The target is a protease complex subunit of the PrcB family from Carboxylicivirga, possibly just one domain of it.

Target sequence: MKIIQKLLVSSFMVISMSTLIINDIEAQSIDFEIIGSGNNGKKYESIEIIENKYDFEKKWKGIKPSPVIDFNKECVIAIYRGQCSSGGHGIRIKKVYEDRGHITIEMVYRNPGVSCRKTWALTNPFILIRLKNKDLNIEFEKTIEIYECNYN

Starting binder: MLRIFIFLKKTGGKPTVTIRYRVSKKDDEEQMKAQRVLSEIDKIVEDAIEEIARRGDFREVAEELKRKLKRIKDKFDVPISFKAEPD

In silico complex, binder last:
Amino acid sequence: MKIIQKLLVSSFMVISMSTLIINDIEAQSIDFEIIGSGNNGKKYESIEIIENKYDFEKKWKGIKPSPVIDFNKECVIAIYRGQCSSGGHGIRIKKVYEDRGHITIEMVYRNPGVSCRKTWALTNPFILIRLKNKDLNIEFEKTIEIYECNYN
Amino acid sequence: MLRIFIFLKKTGGKPTVTIRYRVSKKDDEEQMKAQRVLSEIDKIVEDAIEEIARRGDFREVAEELKRKLKRIKDKFDVPISFKAEPD
């Protein structure tokens, strides 16, 4: 009787310690999904954090059916680059990670360089991502770069 | 509070600019201000890296960019830090 009780208490303490260790947060990657992109976004640069279904449905103008998002655990980030003078301008999500209590979204604005053939058409690049975490502060790191084209 | 860090770099002959900032999820005025400020920053930054890529005058362009960023900082009353690191 007493030996069994001591073993159960010891096992409970070990399980509790293991649970705390297992629940230690990995501070690197955050799950995300690109749910929309295109060249028909807003004319002005905007980054919008969408945290509820009502606001999302008002903004969603993509192909039906709309994605199912659990806004109790997730949010949507809408990134509008604004109007660009030609085709070839883009947005790419490089990396999303958690570090020291912040979510960092690393994104790249890509511009065609002088070697690239460019259409003389206005474009409004955008990207929508879902984040599998809504509770942390969000920091943006935007890199603007020029790419060159190699047709040979 | 909106704070903006801007890093101009030249790596392997290619200029890039990195803009780091934080947006409060619960402050609509801060989000609107960030939108206006970043739109103006993007324009002058894109001009700067295109000029460096074309002419290779990193130091002169970096100093002019710094002056333009100071005008934006004063116009919008936003903390903007700027650092330039050539190769």
């Amino acid at each position: 009787m007493k030996i069994i009780q001591k073993l159960l208490v010891s096992s409970f303490m070990v399980i509790s310690m293991s649970t705390l260790i297992i629940n230690d947060i990995e501070a690197q990657s955050i799950d995300f999904e690109i749910i929309g992109s295109g060249n028909n976004g807003k004319k002005y640069e905007s980054i919008e954090i969408i945290e509820n279904k009502y606001d999302f449905e008002k903004k969603w103008k993509g192909i039906k059916p709309s994605p199912v998002i659990d806004f109790n655990k997730e949010c949507v980030i809408a990134i509008y680059r604004g109007q660009c003078s030609s085709g070839g301008h883009g947005i790419r999500i490089k990396k999303v990670y958690e570090d020291r209590g912040h979510i960092t979204i690393e994104m790249v604005y890509r511009n065609p360089g002088v070697s690239c053939r460019k259409t003389w058409a206005l474009t409004n690049p955008f990207i929508l991502i879902r984040l599998k975490n809504k509770d942390l502060n969000i920091e943006f790191e935007k890199t603007i770069e020029i790419y060159e084209c190699n047709y040979n | 509070m909106l704070r903006i860090f801007i890093f101009l770099k030249k790596t392997g002959g290619k200029p890039t600019v990195t803009i780091r900032y934080r947006v409060s999820k619960k402050d609509d005025e801060e989000q609107m201000k960030a939108q206006r400020v970043l739109s103006e920053i993007d324009k002058i930054v894109e001009d700067a890296i295109e000029e460096i890529a074309r002419r290779g005058d990193f130091r002169e362009v970096a100093e002019e960019l710094k002056r333009k960023l100071k005008r934006i900082k004063d116009k919008f009353d936003v903390p903007i830090s700027f650092k330039a690191e050539p190769d």

Every structure and binding outcome described here is a computational prediction, not a measurement.

## Candidate 1

With Val17→Ala, Ile19→Val, Arg22→Gly and Glu46→Lys in the starting binder, predicted affinity falls sharply. Binder positions 17 and 19, on the second strand, keep their backbone hydrogen bonds to target Ile144 and Lys142. Loop residue Gly22, however, loses the hydrogen bond to target His102, and helix residue Lys46 replaces a salt bridge to target Arg81 with a potentially repulsive charge. That reversal is a plausible culprit, though not isolated. The starting design remains the baseline.

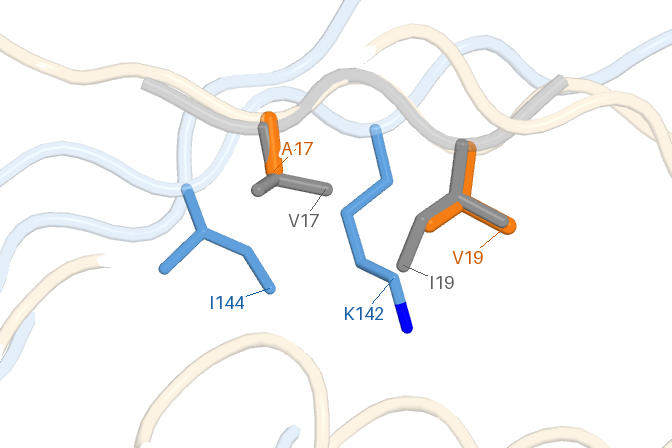
Ile19→Val and Val17→Ala beside target Lys142 and Ile144, with old side chains gray, new ones orange and target residues blue. Here and below, any dashes link polar atoms that lie close in one sampled model; a bond that most other predictions lack is treated as absent in the text.

## Candidate 2

Thr18→Ile, Arg22→Ala and Lys25→Glu are disfavored by the calculation. The binder's Lys25 had packed against target Ile49, Glu51 and Ile138 and paired with the charge of Glu51; glutamate finds no stable partner. Binder Ile18 also lacks the hydroxyl that bonded to target Thr143, and Ala22 gives up target His102, so several losses may contribute.

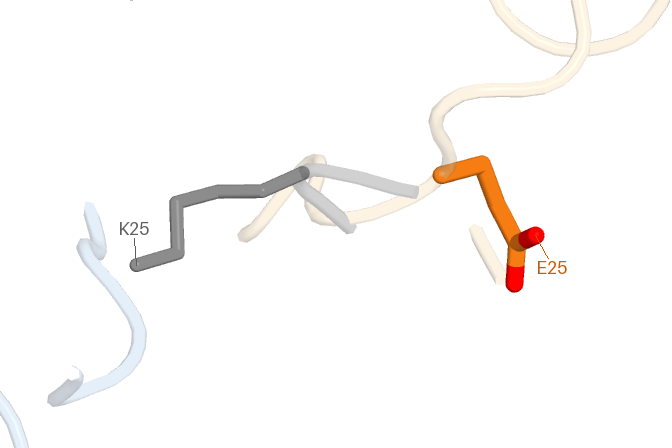
Lys25→Glu, with the old binder superposed on the new pose and no target residue near enough to draw.

## Candidate 3

Combining Arg22→Ala, Lys25→Glu, Asp27→Pro and Ile49→Leu lowers predicted affinity. This time the binder's Glu25 sits near target Glu51, turning an attraction into a likely repulsion. Pro27, like the aspartate before it, stays off the interface, while binder Leu49 still rests on target Ile144 and Ile146. Again the loop seems to need its positive charge at 25.

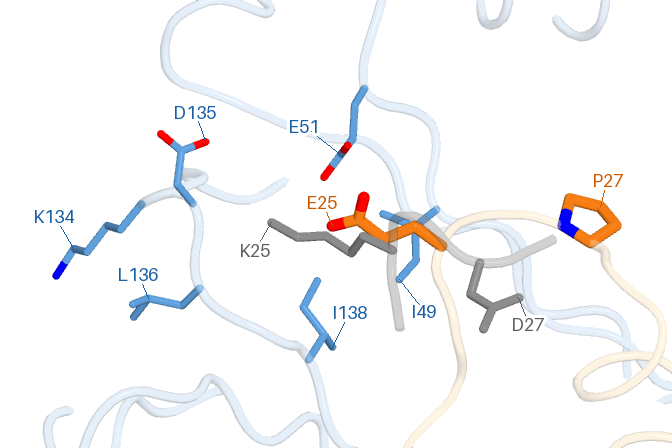
Lys25→Glu and Asp27→Pro, shown with target Ile49, Glu51, Lys134, Leu136 and Ile138.

## Candidate 4

Gln35→Ser and Asp42→Asn, both on the first helix, raise predicted affinity and give a new baseline. The binder's Asp42 had formed a salt bridge with target Lys142, but at the price of lying near target Glu45. Neutral asparagine hydrogen-bonds to both, which probably suits a site flanked by opposite charges. Binder Ser35 makes less contact than glutamine did, although its share of the outcome cannot be separated.

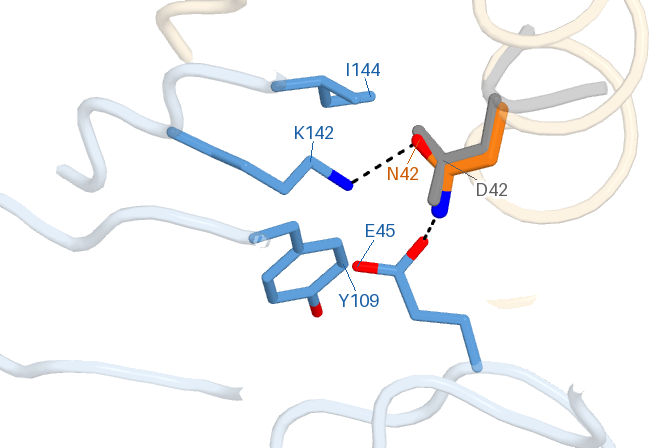
Asp42→Asn among target Glu45, Tyr109, Lys142 and Ile144.

## Candidate 5

The pair Tyr21→Gln and Ile49→Met is computed to be unfavorable. The binder's Tyr21 ring had lain against target Ile47 and Phe140; glutamine retains only the backbone hydrogen bond to Phe140, and the pose shifts. Since binder Met49 keeps its packing on target Ile144 and Ile146, stripping the ring from a hydrophobic patch is the likelier cause.

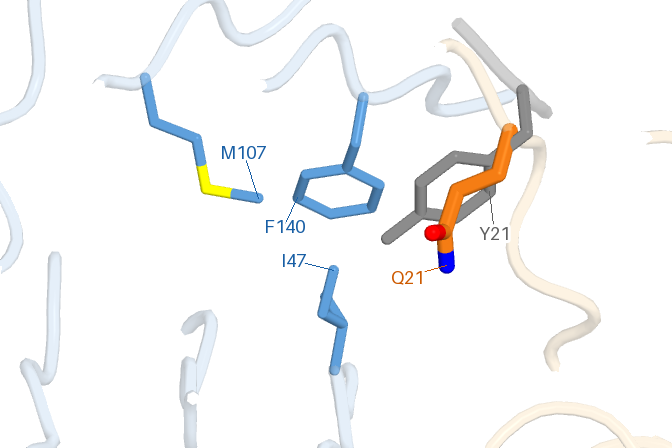
Tyr21→Gln next to target Ile47, Met107 and Phe140.

## Candidate 6

The calculation favors Arg20→Lys, Tyr21→Phe and Ile49→Leu, and all three enter the baseline. Binder Phe21 preserves the ring's contacts with target Ile47 and Phe140 and adds packing on Lys142, suggesting that this nonpolar site has no need of a hydroxyl. Binder Lys20 keeps the salt bridge to target Glu141 but not that to Glu139, and Leu49 covers the same target residues as isoleucine.

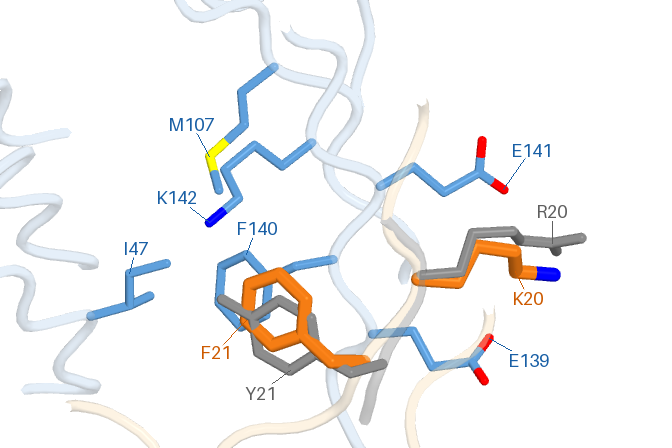
Tyr21→Phe and Arg20→Lys with target Ile47, Met107 and Glu139 through Lys142.

## Candidate 7

Predicted affinity drops with Lys20→Ser, Phe21→Leu, Arg22→Leu and Val45→Ala. Binder Leu21 reaches target Phe140 but no longer Ile47 or Lys142, Ser20 loses the salt bridge to target Glu141, and Ala45 only grazes target Ile144. Binder Leu22 spreads onto target His102, Asn137 and Ile138, apparently too little to offset the smaller side chains elsewhere.

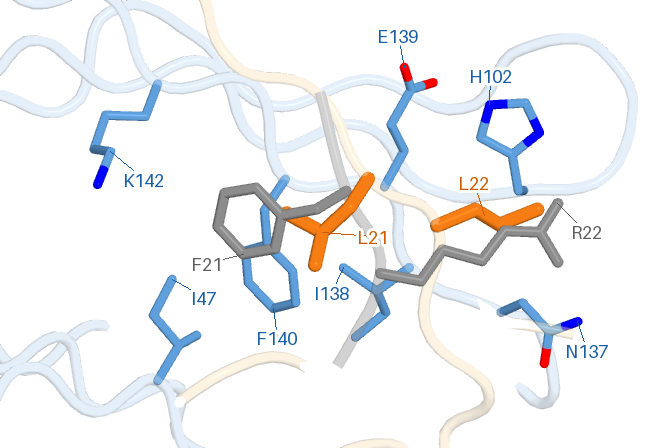
Phe21→Leu and Arg22→Leu, with target Ile47, His102, Asn137 through Phe140 and Lys142.

## Candidate 8

Arg22→Ala with Val23→Ile leaves predicted affinity essentially unchanged, and the baseline stands. Binder Ile23 lies on target Ile47 and Phe140 just as valine did, while Ala22 gives up most of its contact with target Glu139. The arginine therefore looks dispensable, which points toward the other mutations in candidates 2 and 3.

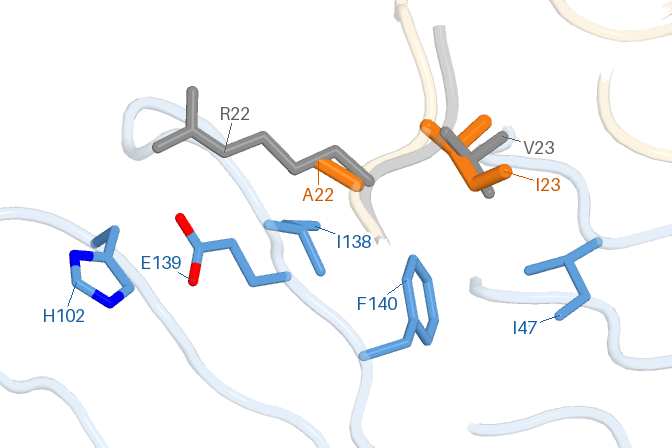
Val23→Ile and Arg22→Ala near target Ile47, His102 and Ile138 through Phe140.

## Candidate 9

Thr16→Asn and Ile19→Gly are strongly disfavored by the calculation. Binder Asn16 gains packing on target Thr143 and Glu145, but Gly19, while still bonded through its backbone to target Lys142, has no side chain to lay against it. Glycine is also a poor strand former, so it may loosen the segment that pairs with the target.

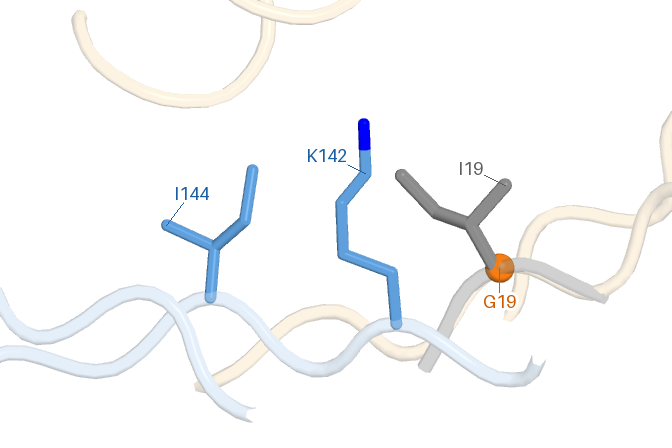
Ile19→Gly opposite target Lys142 and Ile144.

## Candidate 10

Phe7→Leu, Leu38→Arg, Ser39→Thr and Phe76→Tyr are together computed to be favorable, and become part of the baseline. Binder positions 38 and 39 had hardly reached target Glu45; now Arg38 forms a salt bridge with it and Thr39 hydrogen-bonds to its backbone. Binder Phe21 also picks up target Met107. Leu7 and Tyr76 make no lasting target contact, so engaging Glu45 is the simplest explanation, though effects within the binder remain possible.

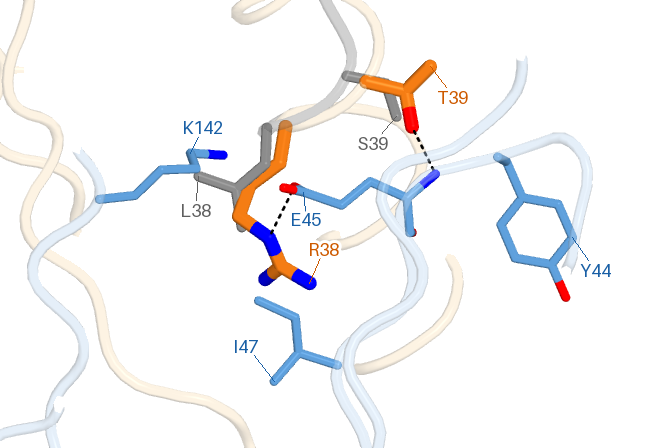
Leu38→Arg and Ser39→Thr with target Tyr44, Glu45, Ile47 and Lys142.

## Candidate 11

On introducing Lys20→Val and Asn42→Ile, predicted affinity falls. Binder Ile42 packs against target Glu45 and Ile144 but cannot replace asparagine's hydrogen bonds to Glu45 and Lys142. Binder Val20 likewise offers only nonpolar contact to target Glu139 and Glu141. Hydrophobic side chains seem a poor match for these charged surroundings.

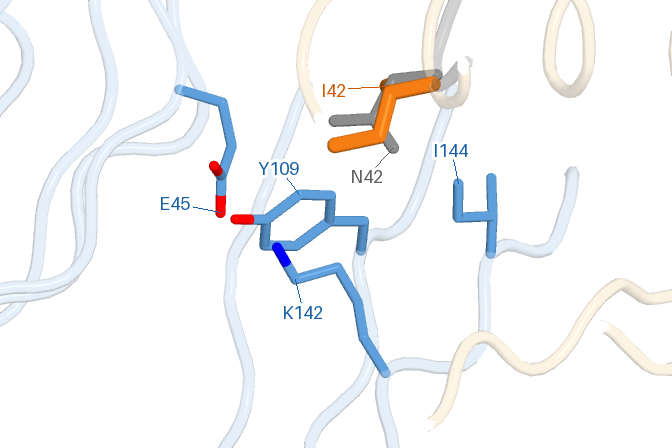
Asn42→Ile among target Glu45, Tyr109, Lys142 and Ile144.

## Candidate 12

Ile19→Tyr plus Asn42→Glu comes out unfavorable in the calculation. The new contacts alone do not explain this: binder Tyr19 adds a hydrogen bond to target Lys142 and packing on Ile144, and Glu42 forms salt bridges with target Arg81 and Lys142. However, the hydrogen bonds from binder positions 39 and 42 to target Glu45 disappear, so an acid may again be unwelcome near that residue.

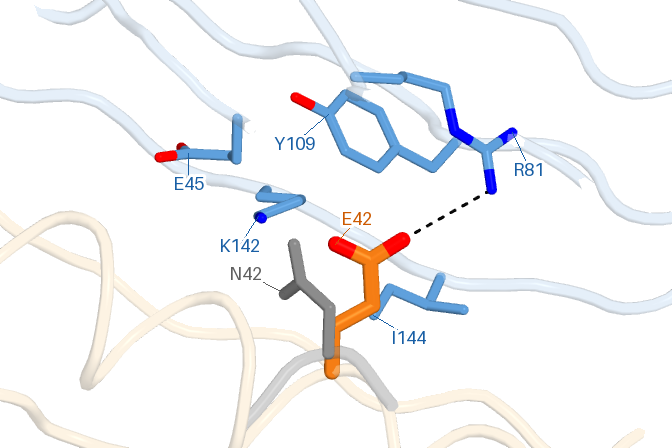
Asn42→Glu with target Glu45, Arg81, Tyr109, Lys142 and Ile144.

## Candidate 13

Lys14→Ile and Ile19→Ala reduce predicted affinity. Binder position 14 had little target contact to lose. Ala19, like glycine earlier, keeps the backbone bond to target Lys142 but loses the packing against it, suggesting that a methyl group is too small here. Binder Glu46 also loses its hydrogen bond to target Asn111.

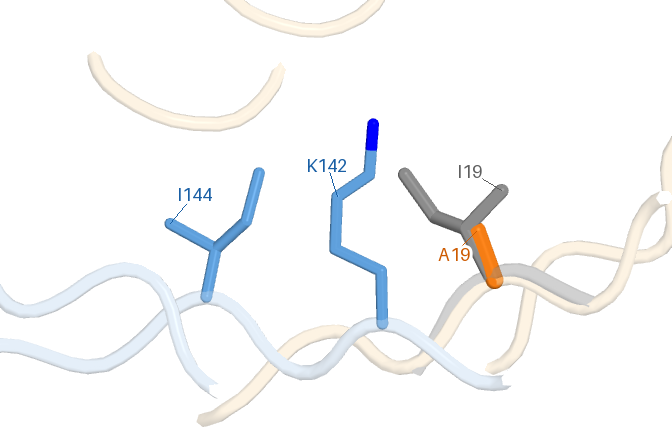
Ile19→Ala opposite target Lys142 and Ile144.

## Candidate 14

The set Thr18→Val, Ile19→Val, Leu49→Val and Ala53→Ile is computed to be unfavorable. Binder Val19 preserves isoleucine's contacts, and Ile53 still only brushes target Ile146. The likelier costs are at binder Val18, which cannot hydrogen-bond to target Thr143, and Val49, which keeps target Ile146 but falls short of Ile144. The strand pairing also loses the backbone bond between binder Val17 and target Ile144.

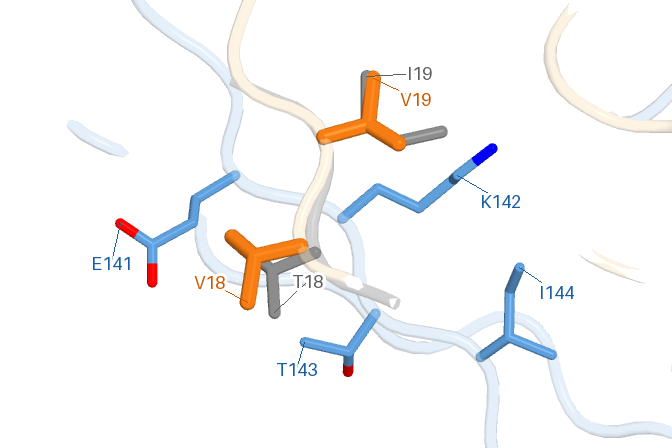
Ile19→Val and Thr18→Val along target Glu141 through Ile144.

## Candidate 15

Phe21→Ile, Val23→Trp and Glu46→Gln bring a large fall in predicted affinity. Binder Ile21 loses all the packing the ring made with target Ile47, Met107, Phe140 and Lys142, while the bulkier Trp23 reaches no new partners. Binder Gln46 keeps the hydrogen bond to target Asn111 but not the salt bridge to Arg81. Given candidates 5 and 7, the missing ring is the leading suspect.

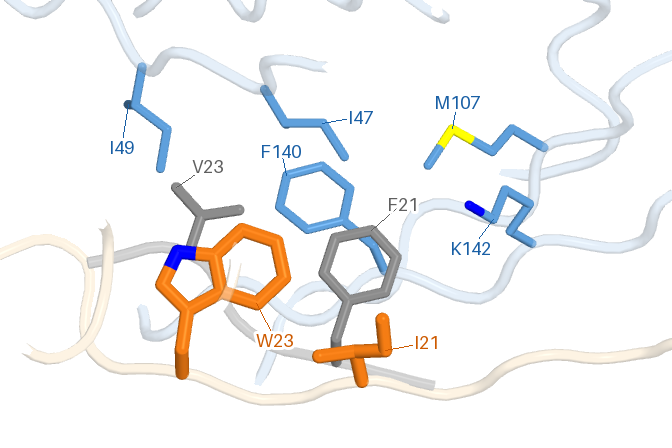
Phe21→Ile and Val23→Trp with target Ile47, Ile49, Met107, Phe140 and Lys142.

## Candidate 16

The calculation is about neutral on Ile19→Val, Lys25→Arg and Glu46→Leu, so the baseline is kept. Binder Val19 still packs on target Lys142. Binder Arg25 maintains the salt bridge to target Glu51 and adds hydrogen bonds to the backbone of Lys134 and Leu136. Binder Leu46 trades its polar interactions for packing on target Asn111 and Ile146. Gains and losses may cancel, but the salt bridge to target Arg81 appears replaceable.

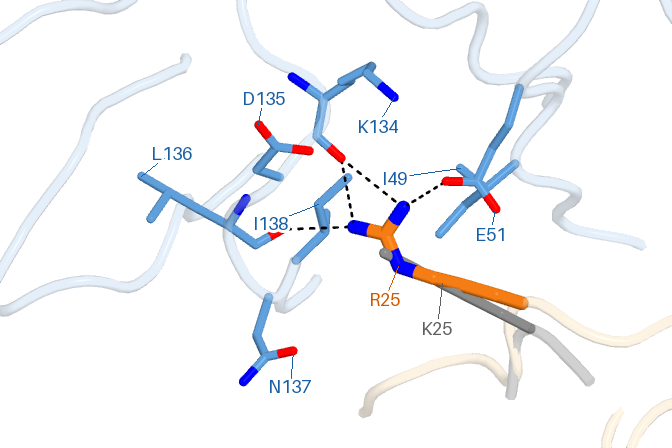
Lys25→Arg with target Ile49, Glu51 and Lys134 through Ile138.

## Candidate 17

With Thr39→Lys and Glu46→Asp, predicted affinity declines. Binder Lys39 loses the hydrogen bond to the backbone of target Glu45 and finds nothing in its place. Asp46 keeps the charge but seems too short to bond with target Arg81 or Asn111, and unlike leucine it supplies no compensating packing. Binder Leu49 and Glu50 also come away from target Ile146.

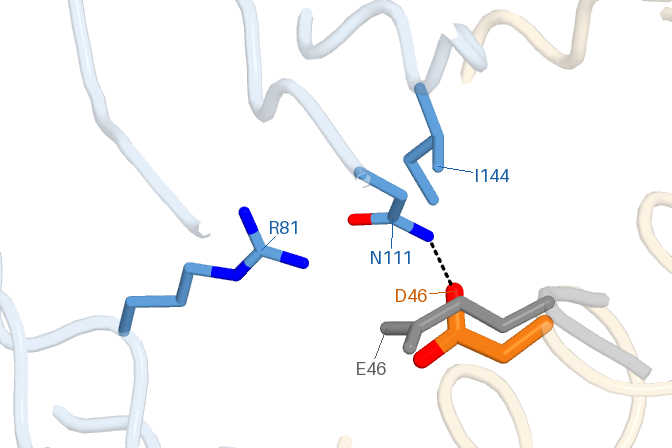
Glu46→Asp near target Arg81, Asn111 and Ile144.

## The final design and what the target wants

The best design is candidate 10, which carries the mutations of candidates 4 and 6 along with its own. Its predicted affinity is far above that of the starting binder, and its interface is modelled with confidence.

Final binder: MLRIFILLKKTGGKPTVTIKFRVSKKDDEEQMKASRVRTEINKIVEDALEEIARRGDFREVAEELKRKLKRIKDKYDVPISFKAEPD

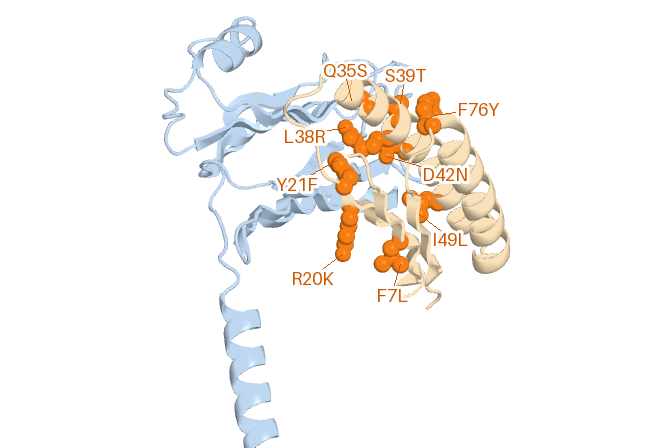
The final complex, with the target pale blue, the binder pale orange and side chains that differ from the start as orange spheres.

The predictions favor a binder strand paired with target Phe140 through Ile144, with a helix alongside. Because mutations came in groups, individual preferences are inferred. On the strand, binder position 21 wants an aromatic ring, preferably phenylalanine, against target Ile47, Met107 and Phe140. Position 19 suits isoleucine or valine, and position 18 a threonine that bonds to target Thr143. In the following loop, binder position 22 is permissive, 23 accepts valine or isoleucine, and 25 wants lysine or arginine facing target Glu51.

On the helix, the calculations favor surrounding target Glu45 with binder Arg38, Thr39 and a neutral, hydrogen-bonding Asn42. Binder position 46 does well with glutamate reaching target Arg81 and Asn111, though leucine can be tolerated, and Leu49 spans target Ile144 and Ile146.

The binder changes to avoid, by these predictions, are glycine or alanine at 19, loss of the ring at 21, an acid at 25 or 42, isoleucine at 42, and lysine or aspartate at 46.